# A nanobody against a bacterial tRNA-binding domain-containing protein

The starting design is a nanobody that rests all three CDR loops on the strands and loops of its target, a bacterial tRNA-binding domain-containing protein. Its structures and all changes in binding come from computation, with nothing measured at the bench.

Target sequence: MTYAVEVVFEIDRNGYDEAATLVAGDVGGHEFPNSGKEFIEVVNGDASPINVTIITPGLVDGQAIGDRVVVVPATDRTKIGPFPPEKYNNANGMVQFDLSAITSVTLGVFSY

Starting nanobody: QVQLVETGGGLVQAGGSLRLSCAASGSTLSILRVGWFRQAPGKEREFVATIFWNVDVTYYADSVKGRFTISRDNGKNMVYLQMHSLKPEDTAIYYCAARLRGSSYGRLDFDYWGQGTQVTVSS

Predicted starting complex, target first:
């Protein structure tokens, strides 16, 4: 399974149609190009909470640092960010995140 | 360099339980997550369960949800697979695998693999 590459939508003064930009959660996880201005919105339509786990790919002095876990409550939505590139970008300039469940889960990646 | 050694396999009757253990050694501080996979004769290796090394987040294949539990003991560098309500179709070689940080691998791609332990479920 590969990470699904997400398009980053720039929010401007005219707004955006959220329903038209959200995509279904993928069992393979998601990734997006990150400059440090991006955030994720995750919409959980399921009756159980889910975890969004943002991978910290780097090592500090040969040791891993903790991954970032955000709970999205049942029947709720959460905006997650920012992602400093030096902490969250992999070698391809991407941030990767996993979903603990995908049933009735949609999401999008946005910037300002 | 991570070495993984699975133990706990064996023969068990259908409906029974079994607990597999995976001992990790070497460069364990850089482990991102550990997973269990299995391969039945004549079939492709399939994902079973995974757990992050540094956070208590798990993910299960649909075929084992509610019957299998993955857990870890970081103090002992151990990962466990507790299997309940075993069925003959659970018969397979079970492999422990570790993924290290610093790669752009897919979610279920793993860097290091154990030699496997046989689980046989009789009817």
């Amino acid at each position: 399974m590969t990470y699904a590459v997400e398009v980053v939508f720039e929010i401007d003064r005219n707004g955006y149609d959220e329903a038209a930009t959200l995509v279904a959660g993928d069992v393979g996880g998601h990734e997006f190009p990150n400059s440090g201005k991006e955030f994720i919105e995750v919409v959980n339509g399921d009756a159980s909470p889910i975890n969004v786990t943002i991978i910290t790919p780097g090592l500090v002095d040969g040791q891993a640092i903790g991954d970032r876990v955000v709970v999205v409550p049942a029947t709720d939505r959460t905006k997650i960010g920012p992602f400093p590139p030096e902490k969250y970008n992999n070698a391809n300039g991407m941030v990767q995140f996993d979903l603990s469940a995908i049933t009735s889960v949609t999401l999008g990646v946005f910037s300002y | 360099q991570v070495q993984l050694v699975e133990t706990g396999g064996g023969l068990v009757q259908a409906g029974g339980s079994l607990r597999l253990s995976c001992a990790a050694s070497g460069s364990t501080l850089s482990i991102l997550r550990v997973g269990w996979f299995r391969q039945a004769p004549g079939k492709e290796r399939e994902f079973v369960a995974t757990i992050f090394w540094n956070v208590d987040v798990t993910y299960y294949a649909d075929s084992v949800k509610g019957r299998f539990t993955i857990s870890r003991d970081n103090g002992k560098n151990m990962v466990y697979l507790q299997m309940h309500s075993l069925k003959p179709e659970d018969t397979a070689i079970y492999y422990c695998a570790a993924r290290l940080r610093g790669s752009s691998y897919g979610r279920l791609d793993f860097d290091y693999w154990g030699q496997g332990t046989q689980v046989t479920v009789s009817s």

Numbering runs sequentially along each chain, without an antibody scheme. In CDR1, L29, S30 and L32 lie against target Q63, L59 and I55 respectively, while R33 reaches target Y3 and D98. CDR2 sets F52 against target T53 and D67, and both V55 and V57 against target V69. In CDR3, R101 pairs with target D67, R107 pairs with target D98, and L108 meets target M1. Each variant is compared with its parent, the best design so far.

## F52→I

The predicted binding outlook for F52→I is strongly negative. The parent's ring rests on target T53 and D67, whereas the variant has no reliable placement. A smaller, branched side chain probably cannot replace that flat surface.

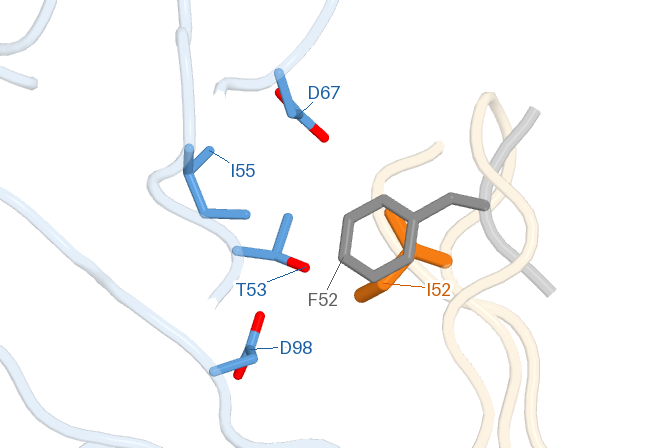
F52→I, with the old side chain in gray, the new one in orange, and target T53, I55, D67 and D98 in blue. The close-ups each come from a single predicted structure, whose polar contacts are dashed; only those that persist from model to model count as bonds in the text.

## G102→V

If G102→V goes ahead, the parent is expected to remain by far the better binder. Glycine only grazes target P57, yet with valine the docking becomes uncertain. CDR3 may need glycine's small size or backbone freedom here.

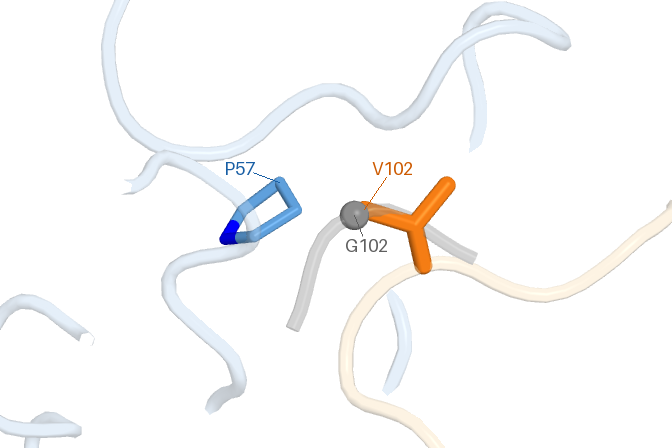
G102→V beside target P57.

## R107→K

The R107→K variant is predicted to bind less strongly. Arginine lies against target Y3, G28 and D98, forms a salt bridge with that aspartate, and hydrogen-bonds to the backbone of target V27 and L99. Lysine keeps the charge but yields no dependable pose, suggesting that arginine's spread of hydrogen-bond donors matters.

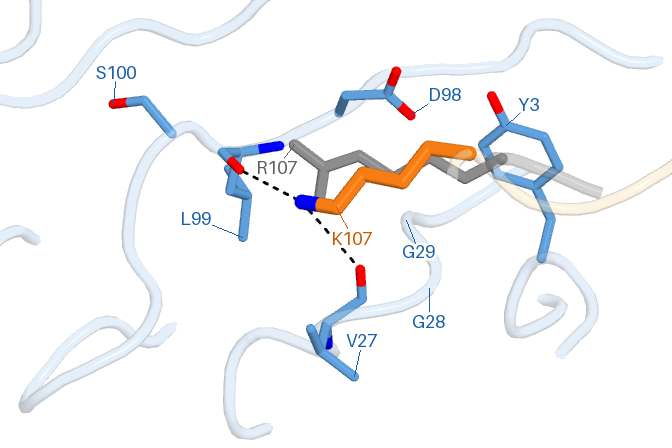
R107→K among target Y3, V27, G28, G29, D98, L99 and S100.

## L108→I

For L108→I, the model indicates severely impaired binding. Leucine leans on target M1, and its isomer leaves the complex poorly defined. Branching nearer the backbone may disturb the loop, though this contact hardly explains so large a loss.

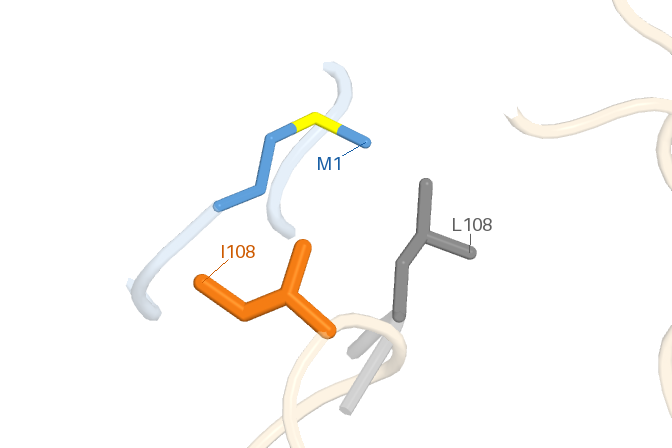
L108→I laid onto the parent's pose, beside target M1.

## S103→G

With S103→G introduced, predicted affinity holds about steady. Neither residue keeps a lasting contact with the target, so the hydroxyl appears to contribute little. The parent retains serine.

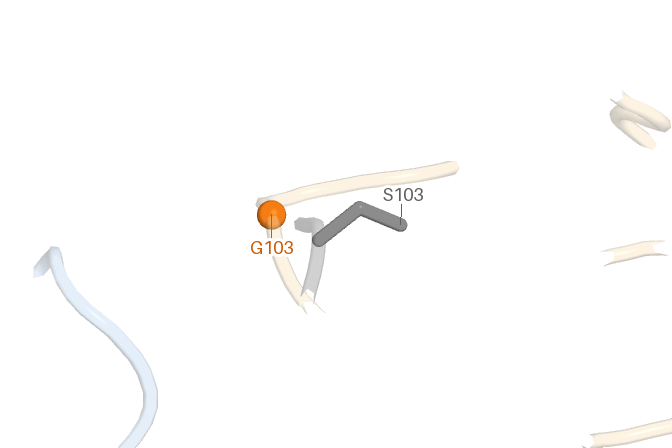
S103→G, with no target residue close enough to draw.

## L32→R

The computed outlook for L32→R is much weaker binding. Leucine makes a hydrophobic contact with target I55, while the arginine variant cannot be placed with confidence. A long, charged side chain presumably suits this nonpolar spot poorly.

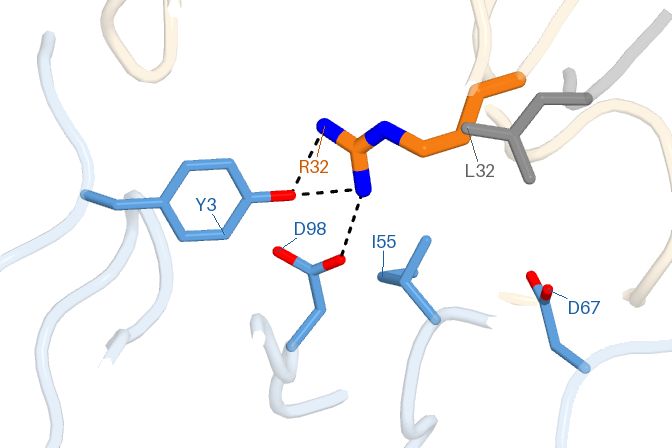
L32→R near target Y3, I55, D67 and D98.

## R101→W

If R101→W is made, the parent is predicted to bind far better than the variant. Arginine forms a salt bridge with target D67, hydrogen-bonds to the backbone of target T56 and rests on target A64. Bulky, uncharged tryptophan probably cannot reproduce this arrangement, and no convincing pose emerges.

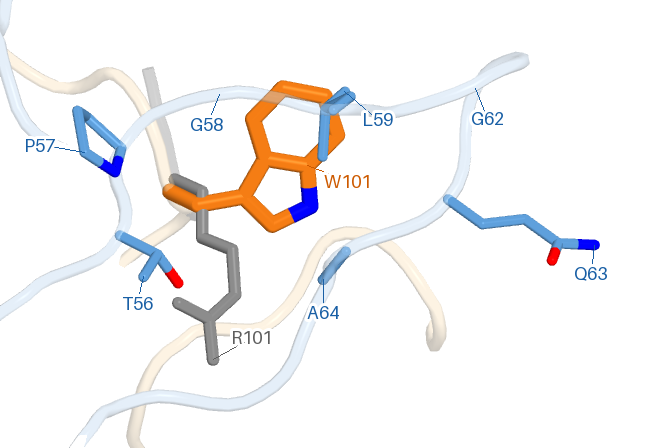
R101→W laid onto the parent's pose, near target residues including T56, P57 and A64.

## Y59→M

The Y59→M variant is expected to bind much less strongly. Tyrosine merely brushes target V27, L99 and S100, yet methionine leaves the binding mode unresolved. Such light contacts do not account for the loss.

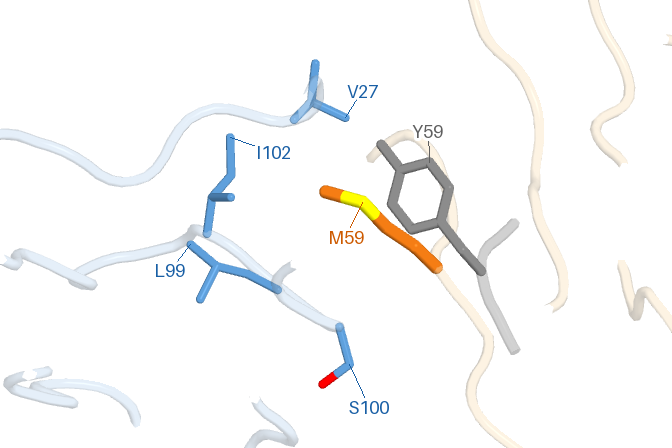
Y59→M near target V27, L99, S100 and I102.

## L108→M

Modelling of L108→M points to impaired binding. Leucine's contact with target M1 gives way to an uncertain pose, although the penalty is smaller than with isoleucine. Both replacements are hydrophobic, so leucine's particular shape seems to count.

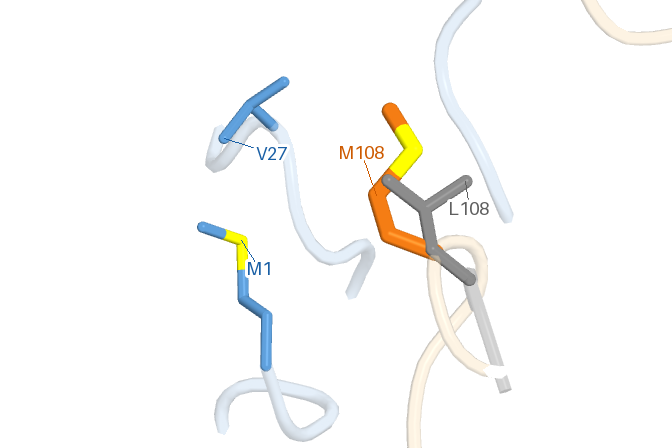
L108→M beside target M1 and V27.

## R33→V

With R33→V in place, computed affinity falls sharply. Valine can offer neither arginine's hydrogen bond to target Y3 nor its salt bridge with target D98, and the variant finds no trustworthy orientation. The cost may arise because nothing makes up for those interactions in this variant.

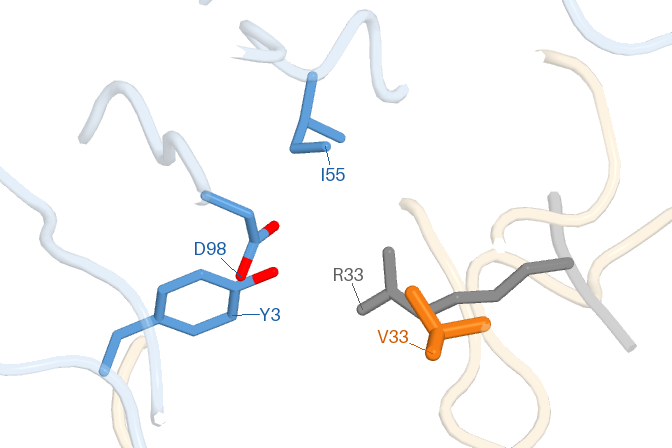
R33→V near target Y3, I55 and D98.

## L29→S

The predicted binding outlook for L29→S is roughly neutral. Leucine lies against target Q63 and shares a backbone hydrogen bond with target A64, which serine only skims. Those contacts appear dispensable, but the mutation is not carried forward.

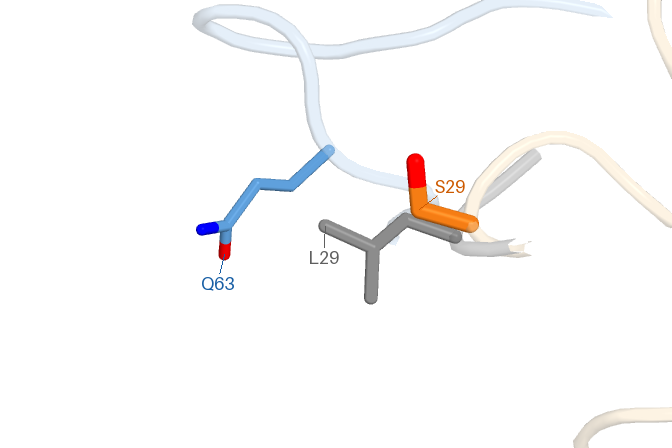
L29→S beside target Q63.

## V57→P

If V57→P goes ahead, the parent is expected to be outperformed as a binder. Proline preserves valine's contact with target V69 and adds one with target N51. Its ring may fit these strands more closely while also stiffening CDR2. This variant becomes the parent.

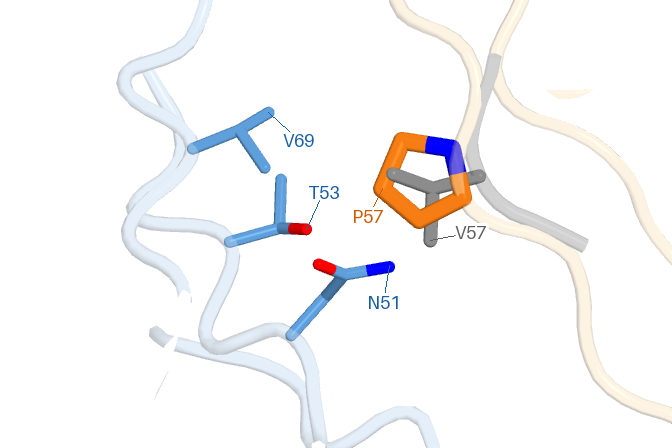
V57→P against target N51, T53 and V69.

## R33→T

The R33→T variant is predicted to bind more strongly. Threonine has no persistent target contact, but binder R99 takes over both the hydrogen bond to target Y3 and the salt bridge with target D98. Binder Y105 also gains a backbone hydrogen bond with target Y3.

The target thus seems to accept an arginine from either loop. Freed space cannot be the whole explanation, since valine is similar in size and fares badly. Threonine's hydroxyl or the presence of binder P57 could make the difference, and these variants do not separate the two. R33→T joins V57→P in the parent.

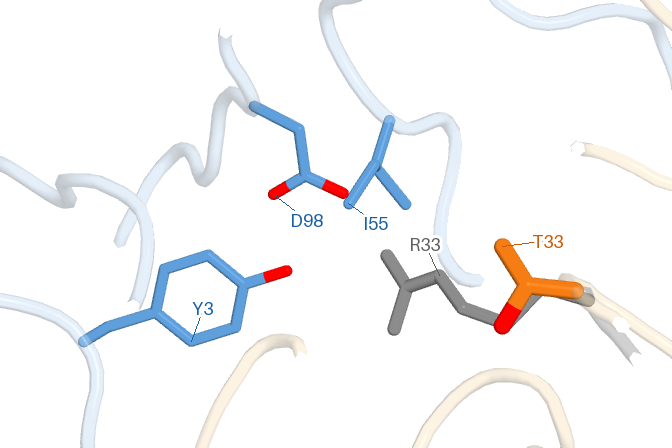
R33→T near target Y3, I55 and D98.

## Y59→G

For Y59→G, the model indicates greatly improved binding. In the current parent, tyrosine presses against target V27, S100 and A101, whereas glycine scarcely reaches target S100. Binder L108 now settles on target V27, and binder R107 loses its salt bridge with target D98.

Removing the side chain may let CDR3 seat more favorably. Methionine would not clear the same space, though its poor result comes from an earlier parent. Y59→G is carried forward.

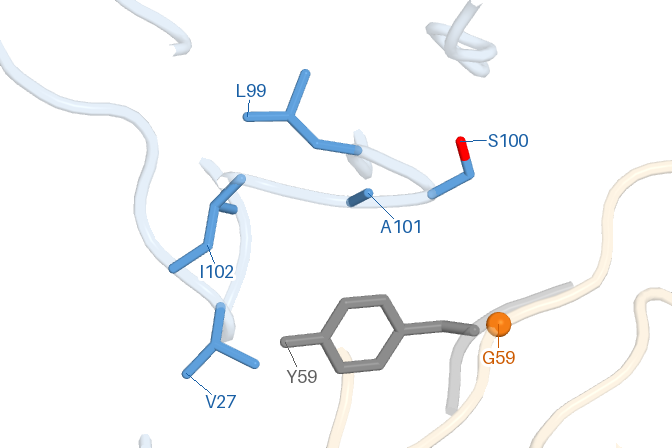
Y59→G near target V27, L99, S100, A101 and I102.

## G106→S

With G106→S introduced, predicted affinity drops steeply. Glycine sits lightly against target M1, T2, Y3 and G28, and serine makes firmer contact with all but Y3. Closer contact need not mean better fit: the added side chain may crowd the site or strain a turn suited to glycine.

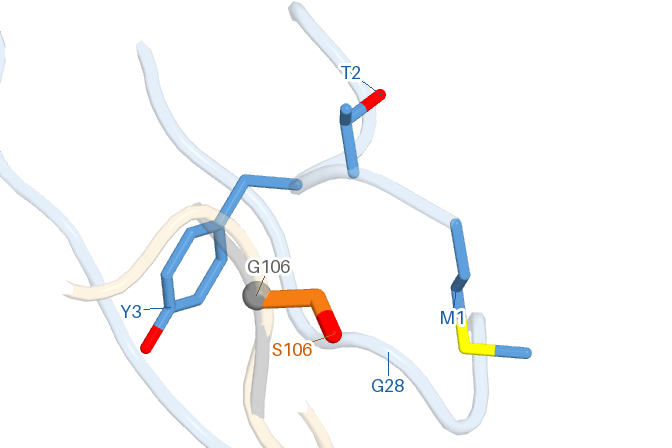
G106→S among target M1, T2, Y3 and G28.

## Y105→S

The modelled outlook for Y105→S is essentially unchanged binding. Both residues make the same backbone-to-backbone hydrogen bond with target Y3, which probably explains why the ring can be spared. Tyrosine stays in the parent.

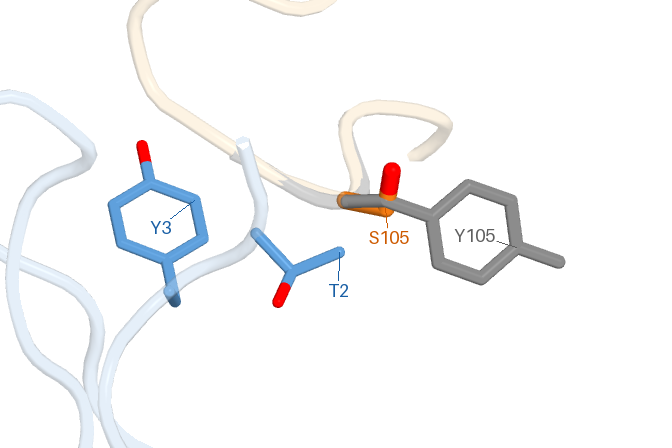
Y105→S beside target T2 and Y3.

## L29→S in the current parent

If L29→S is made now, the variant is expected to roughly match the parent as a binder. Leucine here only grazes target L59 and G62, while serine hydrogen-bonds to the backbone of the latter. That bond may simply replace one to water, and the parent keeps leucine.

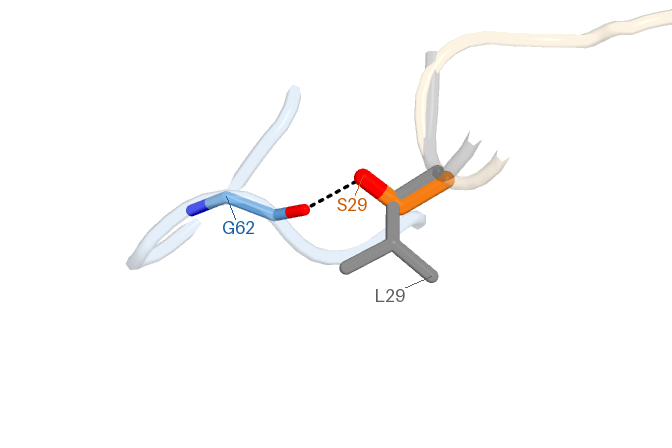
L29→S beside target G62.

## R107→G

The R107→G variant is predicted to bind far less strongly. Even without its salt bridge, arginine hydrogen-bonds to the backbone of target V27 and L99, rests on target G28 and D98, and shares a backbone hydrogen bond with target G28. Glycine leaves no credible pose, consistent with the side chain acting as an anchor.

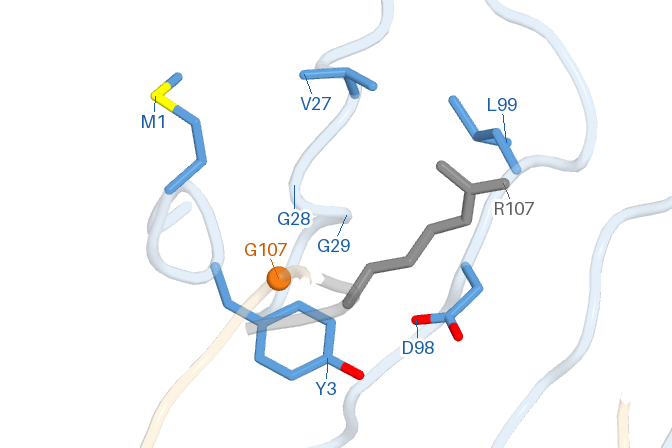
R107→G laid onto the parent's pose, near target residues including V27, G28, D98 and L99.

## V57→P, R33→T and Y59→G together

The best design carries these three mutations. Its interface is confidently modelled, and it is predicted to bind far better than the starting nanobody.

Final nanobody: QVQLVETGGGLVQAGGSLRLSCAASGSTLSILTVGWFRQAPGKEREFVATIFWNVDPTGYADSVKGRFTISRDNGKNMVYLQMHSLKPEDTAIYYCAARLRGSSYGRLDFDYWGQGTQVTVSS

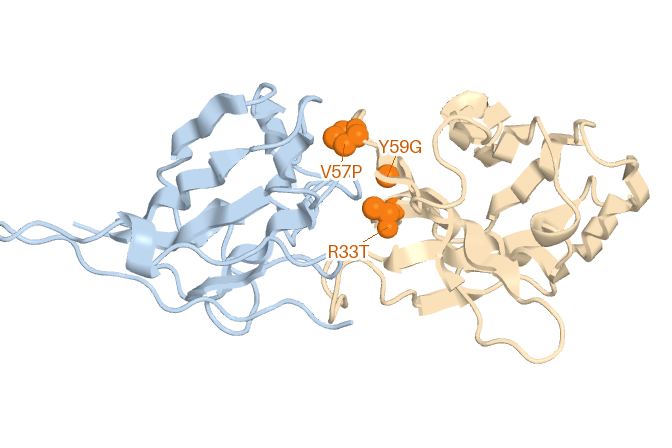
The final complex, with the target in pale blue, the binder in pale orange, and the side chains changed by R33→T, V57→P and Y59→G as orange spheres.

## What this target wants from a binder

The predictions favor an interface carried by CDR3 arginines: R99 at target Y3 and D98, R101 at target T56 and D67, and R107 at the backbone of target V27 and L99. Around them they favor well-fitted nonpolar side chains, with L32 on target I55, aromatic F52 on target T53 and D98, V55 and P57 on target V69, and L108 on target V27. In this setting, threonine is preferred at binder position 33 and glycine at 59, apparently because they let other residues engage. Binder positions 29 and 105 tolerate serine, and 103 tolerates glycine.

The predictions argue against replacing binder R101 or R107, putting a charge at L32, removing the ring of F52, or adding side chains at G102 and G106. Even conservative exchanges such as R107→K and L108→I are disfavored in the starting design, suggesting that this surface selects for shape and hydrogen-bond geometry as well as charge and hydrophobicity.